Scientist: How does the starting design, a 65-residue minibinder, sit on this DUF1579 domain-containing protein from Alphaproteobacteria?

Target: MEAQTEREQSPEEGWLRRLVGEWNVEAPAPDGEGTIKGRETARLFGSWVLLEGSSQMPDGSVHASLMTLGFDPARGRVVGNWVGSMMSHLWVYEGGLDAAGTTLTLDTSGPAMDGSGASADYQDVITFEGEDTRILTSRQRQPDGAWRDLFCVRYSREG

Starting binder: MPRSLSASGSYALWLNQYLNDPDLPPELREEIRRVLRAWASGDEDEEVVEQAMRDLMREILRLRR

Co-folded model of the target and the binder:
């Protein structure tokens, strides 16, 4: 008898495995001049996906990131976190797939972007457009309950 | 197609991070706070606020060469 319980792969785990690979990253440049380019390598760590990213900023500095995502079968939710080399806040995720199984929505919270030091609620929304392109849209919850889109990042699989 | 190409949220993210830079001139820090409050309120013309954010980002990047 094995100590671990074998379980069938959930739709969430199947979706998360689609992230595995090498990706070119494109996001709006901070000075408004074109886009920044980056890379992301995503690999399996057991049932988790570890996503390591890097981008070169116009000032020559490198901004790096680490995202960890997995499926928690006891909660029926995707869970994880995100950290960036330019920030000290740990972004903790909890989320799930839409009914169509194409879009992952990750809830999180962190500093409001108003200079006050207060906290706000956010969503990072990830949608595949085929197997070789995915879009991440980040949005912030407003006082009236609506979502305000913040930015969009495009990922293209390296082939 | 990307769902949104808005840059203002990106500028807000970057500017908010720079508030933690201890080497940033105090005057620039106060200007960042002012612009972030304007962006967050949503009451001002978004194009005017976005241009202010872009100008701040360009100034910050120039200083950090």
């Amino acid at each position: 008898m094995e100590a671990q319980t074998e379980r069938e792969q959930s739709p969430e785990e199947g979706w998360l495995r689609r992230l595995v690979g090498e990706w070119n990253v494109e996001a709006p440049a901070p000075d408004g001049e074109g886009t920044i380019k980056g890379r992301e390598t995503a690999r399996l760590f057991g049932s988790w996906v570890l996503l390591e990213g890097s981008s070169q900023m116009p000032d020559g500095s490198v901004h790096a990131s680490l995202m960890t995502l997995g499926f928690d079968p006891a909660r029926g939710r995707v869970v994880g976190n995100w950290v960036g080399s330019m920030m000290s806040h740990l972004w903790v995720y909890e989320g799930g797939l839409d009914a169509a199984g194409t879009t992952l929505t990750l809830d999180t919270s962190g500093p409001a972007m108003d200079g006050s030091g207060a906290s706000a609620d956010y969503q990072d929304v990830i949608t595949f457009e085929g197997e070789d392109t995915r879009i991440l849209t980040s949005r912030q919850r407003q006082p009236d309950g609506a979502w305000r889109d913040l930015f969009c990042v495009r990922y293209s699989r390296e082939g | 197609m990307p769902r949104s190409l808005s840059a203002s949220g990106s500028y807000a993210l970057w500017l908010n991070q720079y508030l933690n830079d201890p080497d940033l001139p105090p005057e620039l820090r106060e200007e960042i706070r002012r612009v972030l409050r304007a962006w967050a309120s949503g009451d001002e013309d978004e194009e005017v606020v976005e241009q202010a954010m872009r100008d701040l980002m360009r100034e910050i990047l120039r200083l950090r060469r």

Colleague: Its first helix lies against the target's Pro30, Met113 and Phe151 and makes backbone hydrogen bonds to Leu150. The second meets target Asp114, Arg148 and Leu150, and the third covers the target loops around Asp31 and Pro58. All structures and outcomes here are computed rather than measured, with each effect drawn from comparing predicted interfaces.

Scientist: The first step takes the binder's alanine 40 to valine. In helix 2, the alanine rests against target Asp114.

Colleague: Predicted binding is weaker. Valine adds contact with target Met113, but binder Ala12 and Leu13 lose theirs, suggesting that the bulkier branch disturbs neighbouring packing.

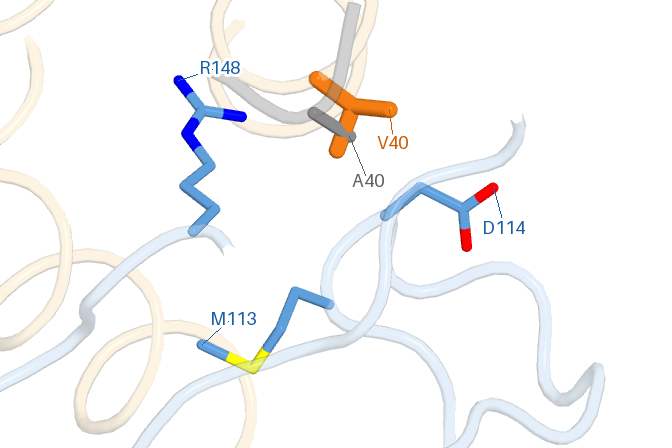
Alanine 40 to valine near target Met113, Asp114 and Arg148, with the old side chain gray, the new one orange and target residues blue. Only one of the repeated predictions is pictured each time, with dashes for its possible hydrogen bonds; a bond that most other predictions lack is treated as absent in the text.

Scientist: What about serine 4 to isoleucine? That serine, in the binder's opening loop, only grazes target Cys152.

Colleague: The ranking hardly moves. Isoleucine reaches target Pro28, apparently too peripheral a contact to matter.

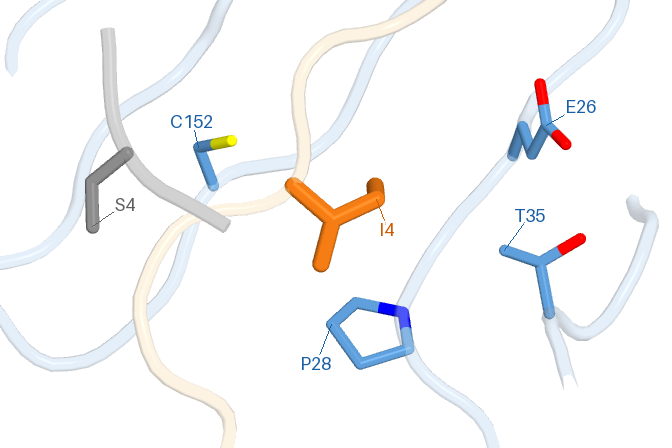
Serine 4 to isoleucine near target Pro28 and Cys152, with the old binder overlaid on the new pose.

Scientist: And serine 4 to proline, from that same light touch on target Cys152?

Colleague: It ranks about level with the baseline. Proline finds no lasting partner, so this position seems to contribute little.

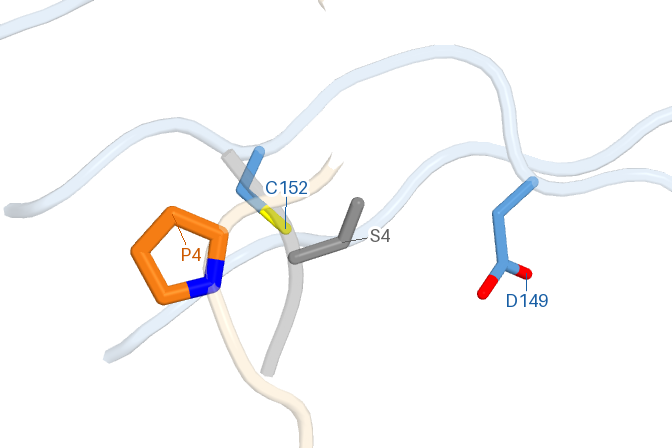
Serine 4 to proline near target Asp149 and Cys152.

Scientist: In helix 3, arginine 58 to lysine? The arginine forms a salt bridge with target Glu33 and hydrogen-bonds to the backbone of target Asp31.

Colleague: Predicted binding is essentially unchanged. Lysine loses the hydrogen bond but keeps the salt bridge, so either positive side chain seems to suit this acidic loop.

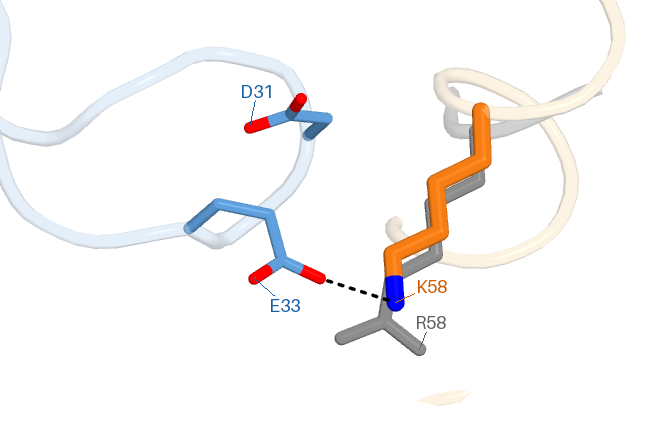
Arginine 58 to lysine beside target Asp31 and Glu33.

Scientist: Now leucine 36 to tyrosine, where helix 2 leans on target Asp114.

Colleague: The modelled interface deteriorates sharply, and the binder can't be placed reliably. There are no contacts to interpret, though the ring may simply not fit.

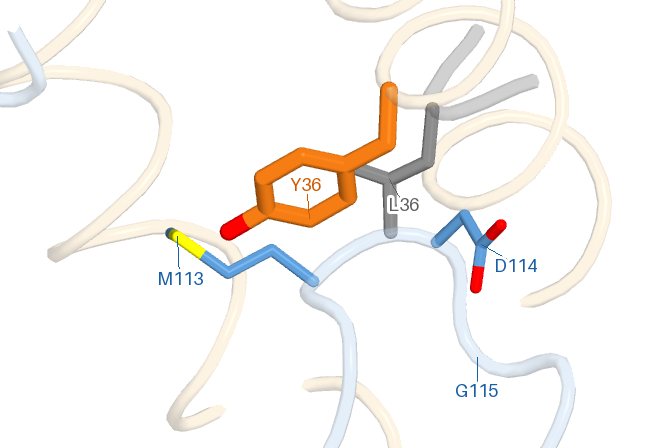
Leucine 36 to tyrosine by target Met113, Asp114 and Gly115.

Scientist: How does leucine 36 to glutamine fare at that contact with target Asp114?

Colleague: It is predicted to bind more weakly. Glutamine touches target Met113 and Asp114, while binder Gln17 loses target Met87. A polar amide may be a poor substitute for leucine's hydrophobic tip.

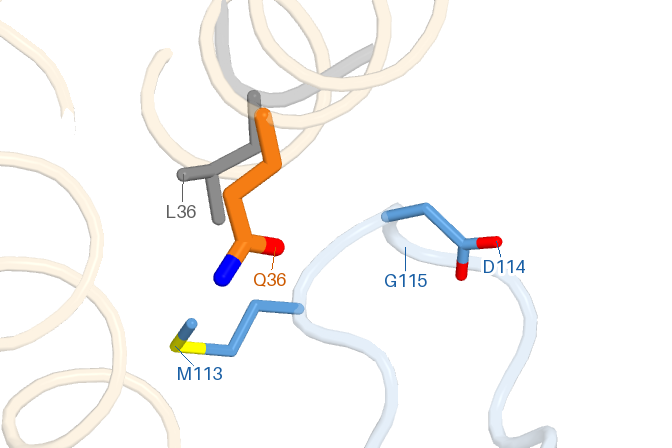
Leucine 36 to glutamine by target Met113, Asp114 and Gly115.

Scientist: Take glycine 9 to isoleucine, in helix 1. The glycine's backbone hydrogen-bonds to that of target Leu150.

Colleague: Predicted binding is far weaker, with no trustworthy pose. Glycine allows backbones to approach closely, and a branched side chain probably obstructs that.

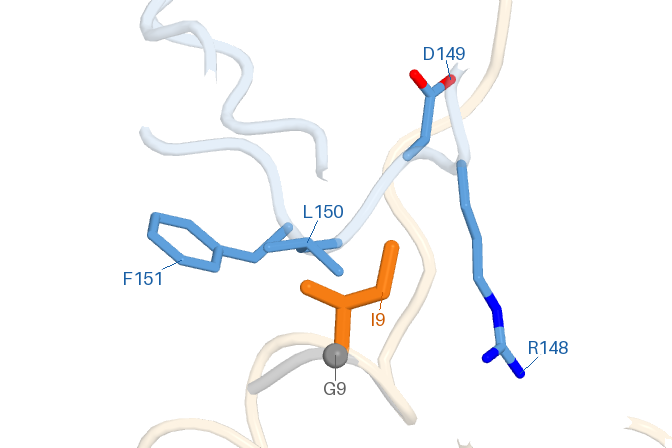
Glycine 9 to isoleucine near target Asp149, Leu150 and Phe151, with the variant overlaid on the earlier pose.

Scientist: And methionine 1 to glutamate? The binder's first residue hydrogen-bonds through its backbone to target Glu129.

Colleague: The ranking stays about the same. Glutamate makes no consistent contact, while binder Tyr11 gains a hydrogen bond to target Gly32's backbone. The terminal contact looks dispensable.

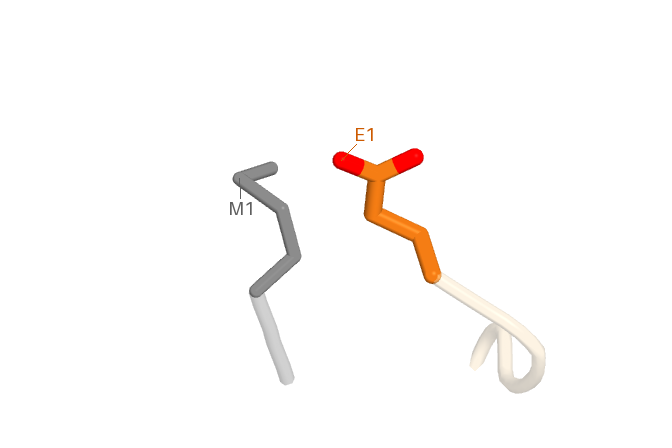
Methionine 1 to glutamate, with the old binder overlaid on the new pose and no target residue near enough to draw.

Scientist: Back against target Asp114, what does leucine 36 to isoleucine do?

Colleague: That replacement is predicted to impair binding. Isoleucine still touches Asp114, so contacts don't explain it. With tyrosine and glutamine also ranking lower, leucine's particular shape seems to matter, beyond being hydrophobic.

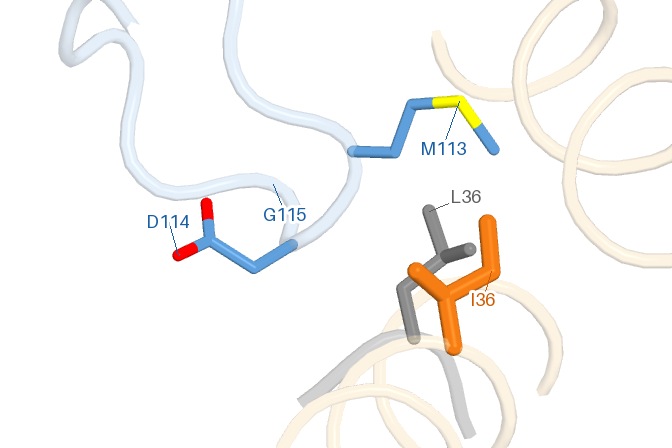
Leucine 36 to isoleucine by target Met113, Asp114 and Gly115.

Scientist: In helix 1, tryptophan 14 to phenylalanine? The tryptophan lies against target Pro30, Met57 and His63.

Colleague: It ranks much like the baseline, which is still the starting design. Phenylalanine retains only target Pro30, suggesting that the smaller ring covers the essential contact.

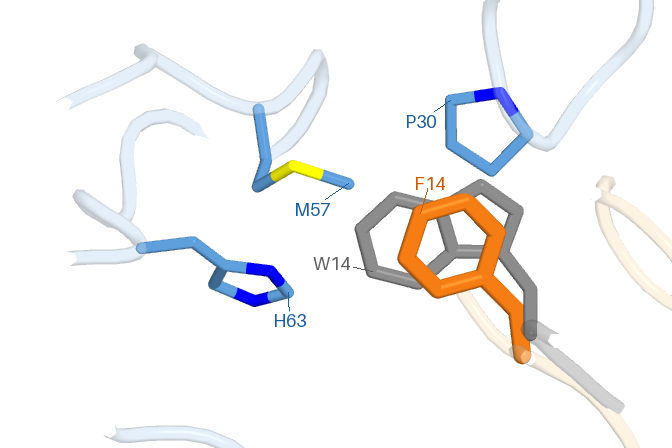
Tryptophan 14 to phenylalanine near target Pro30, Met57 and His63.

Scientist: And tryptophan 14 to tyrosine, starting from those same contacts with target Pro30, Met57 and His63?

Colleague: Predicted binding is much stronger, and this becomes the baseline. Tyrosine sits against target Pro30 and Met57 and hydrogen-bonds to the backbone of target Pro28. Since phenylalanine brings no gain, the hydroxyl is the likely cause. Binder Tyr18 also gains a hydrogen bond to target Asp59, while binder Gly9 loses its bond to target Leu150.

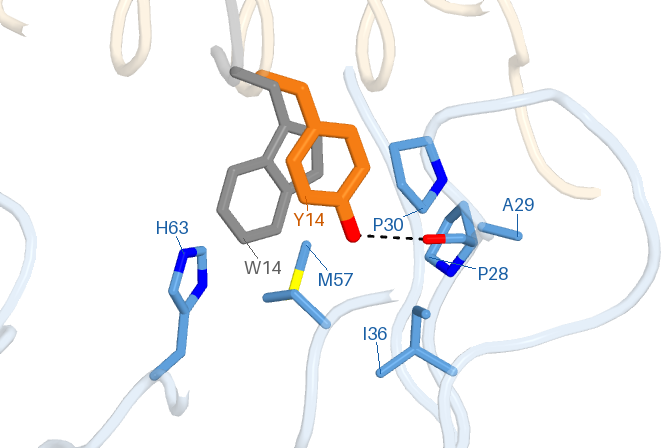
Tryptophan 14 to tyrosine among target Pro28, Pro30, Met57 and His63.

Scientist: Further along helix 1, asparagine 20 to tyrosine? The asparagine has no regular partner on the target.

Colleague: The modelled interface improves, so Tyr20 joins Tyr14 in the baseline. The ring settles against target Met87 and Ser88, probably extending the buried surface. Binder Gln17 gives up Met87, and binder Arg33 now meets target Gly115.

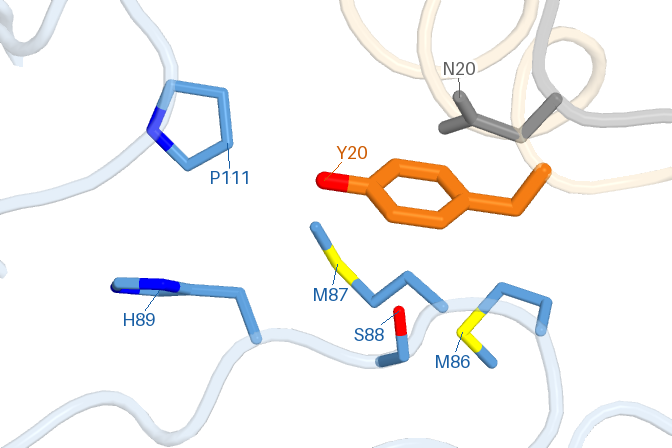
Asparagine 20 to tyrosine near target Met86, Met87 and Ser88.

Scientist: What about tyrosine 20 to isoleucine, at that contact with target Met87 and Ser88?

Colleague: It ranks lower, so tyrosine stays. Isoleucine only brushes target Met86 and, like asparagine, seems too short to cover this loop. A new salt bridge between binder Glu46 and target Arg148 doesn't compensate.

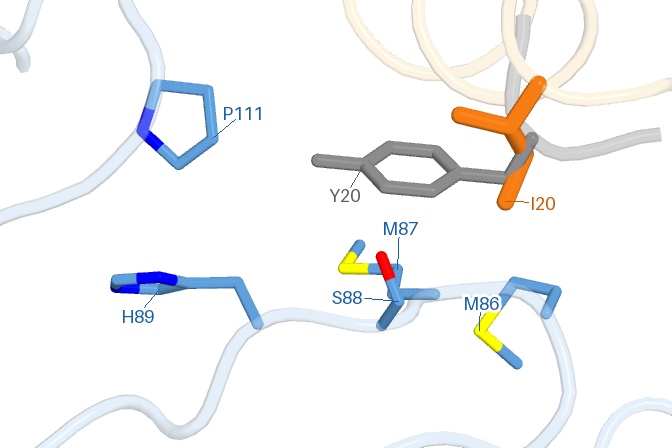
Tyrosine 20 to isoleucine near target Met86, Met87 and Ser88.

Scientist: Then asparagine 16 to leucine, where helix 1 touches target Met113?

Colleague: Predicted binding holds about steady. Leucine skims target Pro111, Ala112, Met113 and Gly115, perhaps too loosely for its hydrophobicity to count.

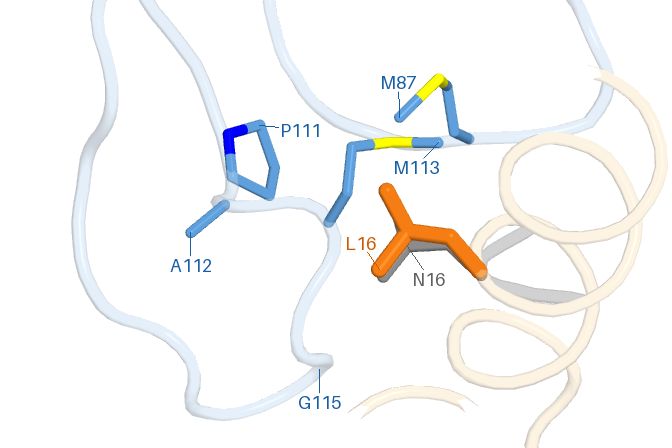
Asparagine 16 to leucine near target Pro111, Ala112, Met113 and Gly115.

Scientist: Next door, glutamine 17 to tryptophan? In this baseline the glutamine contacts target Met86.

Colleague: There is no clear change in rank. Tryptophan spreads across target His63, Met86 and Met87, so broader contact need not mean stronger predicted binding.

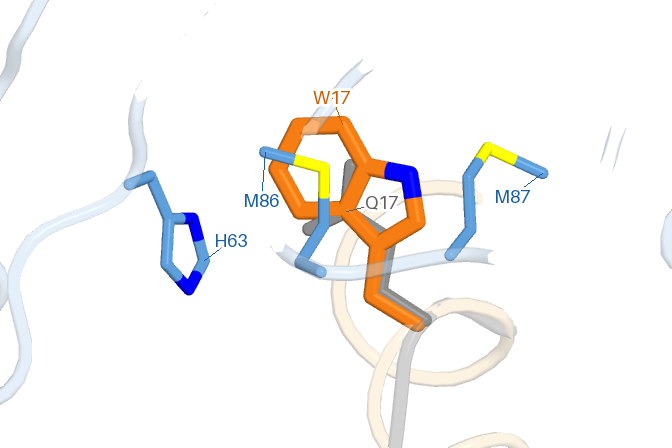
Glutamine 17 to tryptophan beside target His63, Met86 and Met87.

Scientist: And leucine 13 to alanine? Here helix 1 meets target Met113 and Phe151.

Colleague: It is predicted to bind about as tightly. Alanine still touches both, so leucine's bulk seems optional. Other shifts may offset each other: binder Arg64 gains a salt bridge with target Asp59 as binder Tyr18 loses its hydrogen bond there.

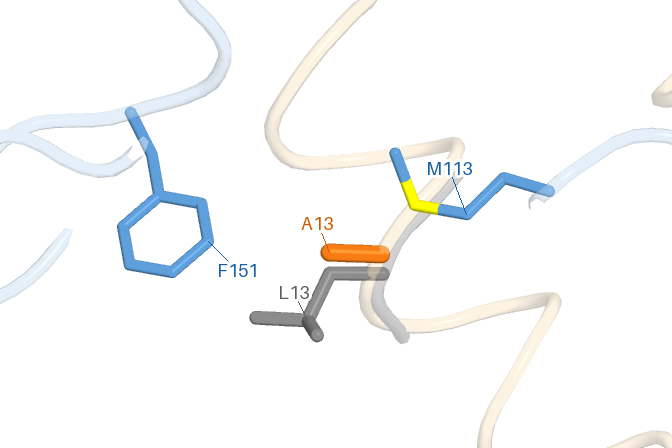
Leucine 13 to alanine against target Met113 and Phe151.

Scientist: Which design comes out best overall?

Colleague: The one combining tryptophan 14 to tyrosine with asparagine 20 to tyrosine. It ranks far higher than the start, and its interface is confidently predicted.

Final binder: MPRSLSASGSYALYLNQYLYDPDLPPELREEIRRVLRAWASGDEDEEVVEQAMRDLMREILRLRR

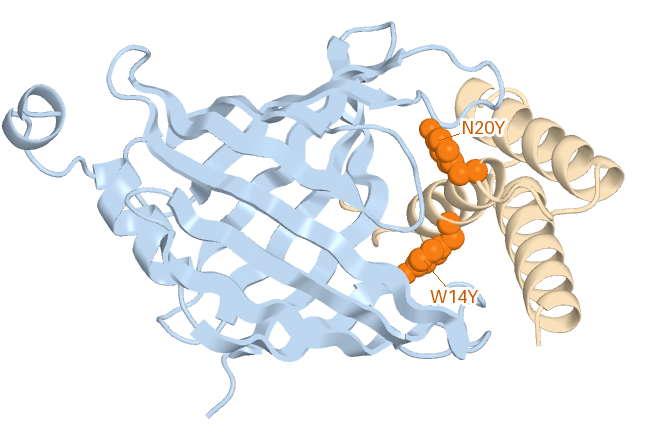
The final complex, with the target pale blue, the binder pale orange and the side chains that differ from the start as orange spheres.

Scientist: So what does this target want from a binder?

Colleague: The predictions favor tyrosine at binder position 14, where it both covers target Pro30 and hydrogen-bonds to the backbone of Pro28, and tyrosine at 20, where it reaches target Met87 and Ser88. Beside target Asp114, they favor leucine at 36 and a small alanine at 40.

Binder Ser10 and Trp39 hold the target strand around Leu150, though neither is varied here, and either arginine or lysine at 58 pairs with target Glu33. Binder positions 1, 4, 13, 16 and 17 tolerate the replacements tried. The changes to avoid are branched bulk at Gly9 or Ala40, a shorter side chain at Tyr20, and even a near relative of leucine at 36.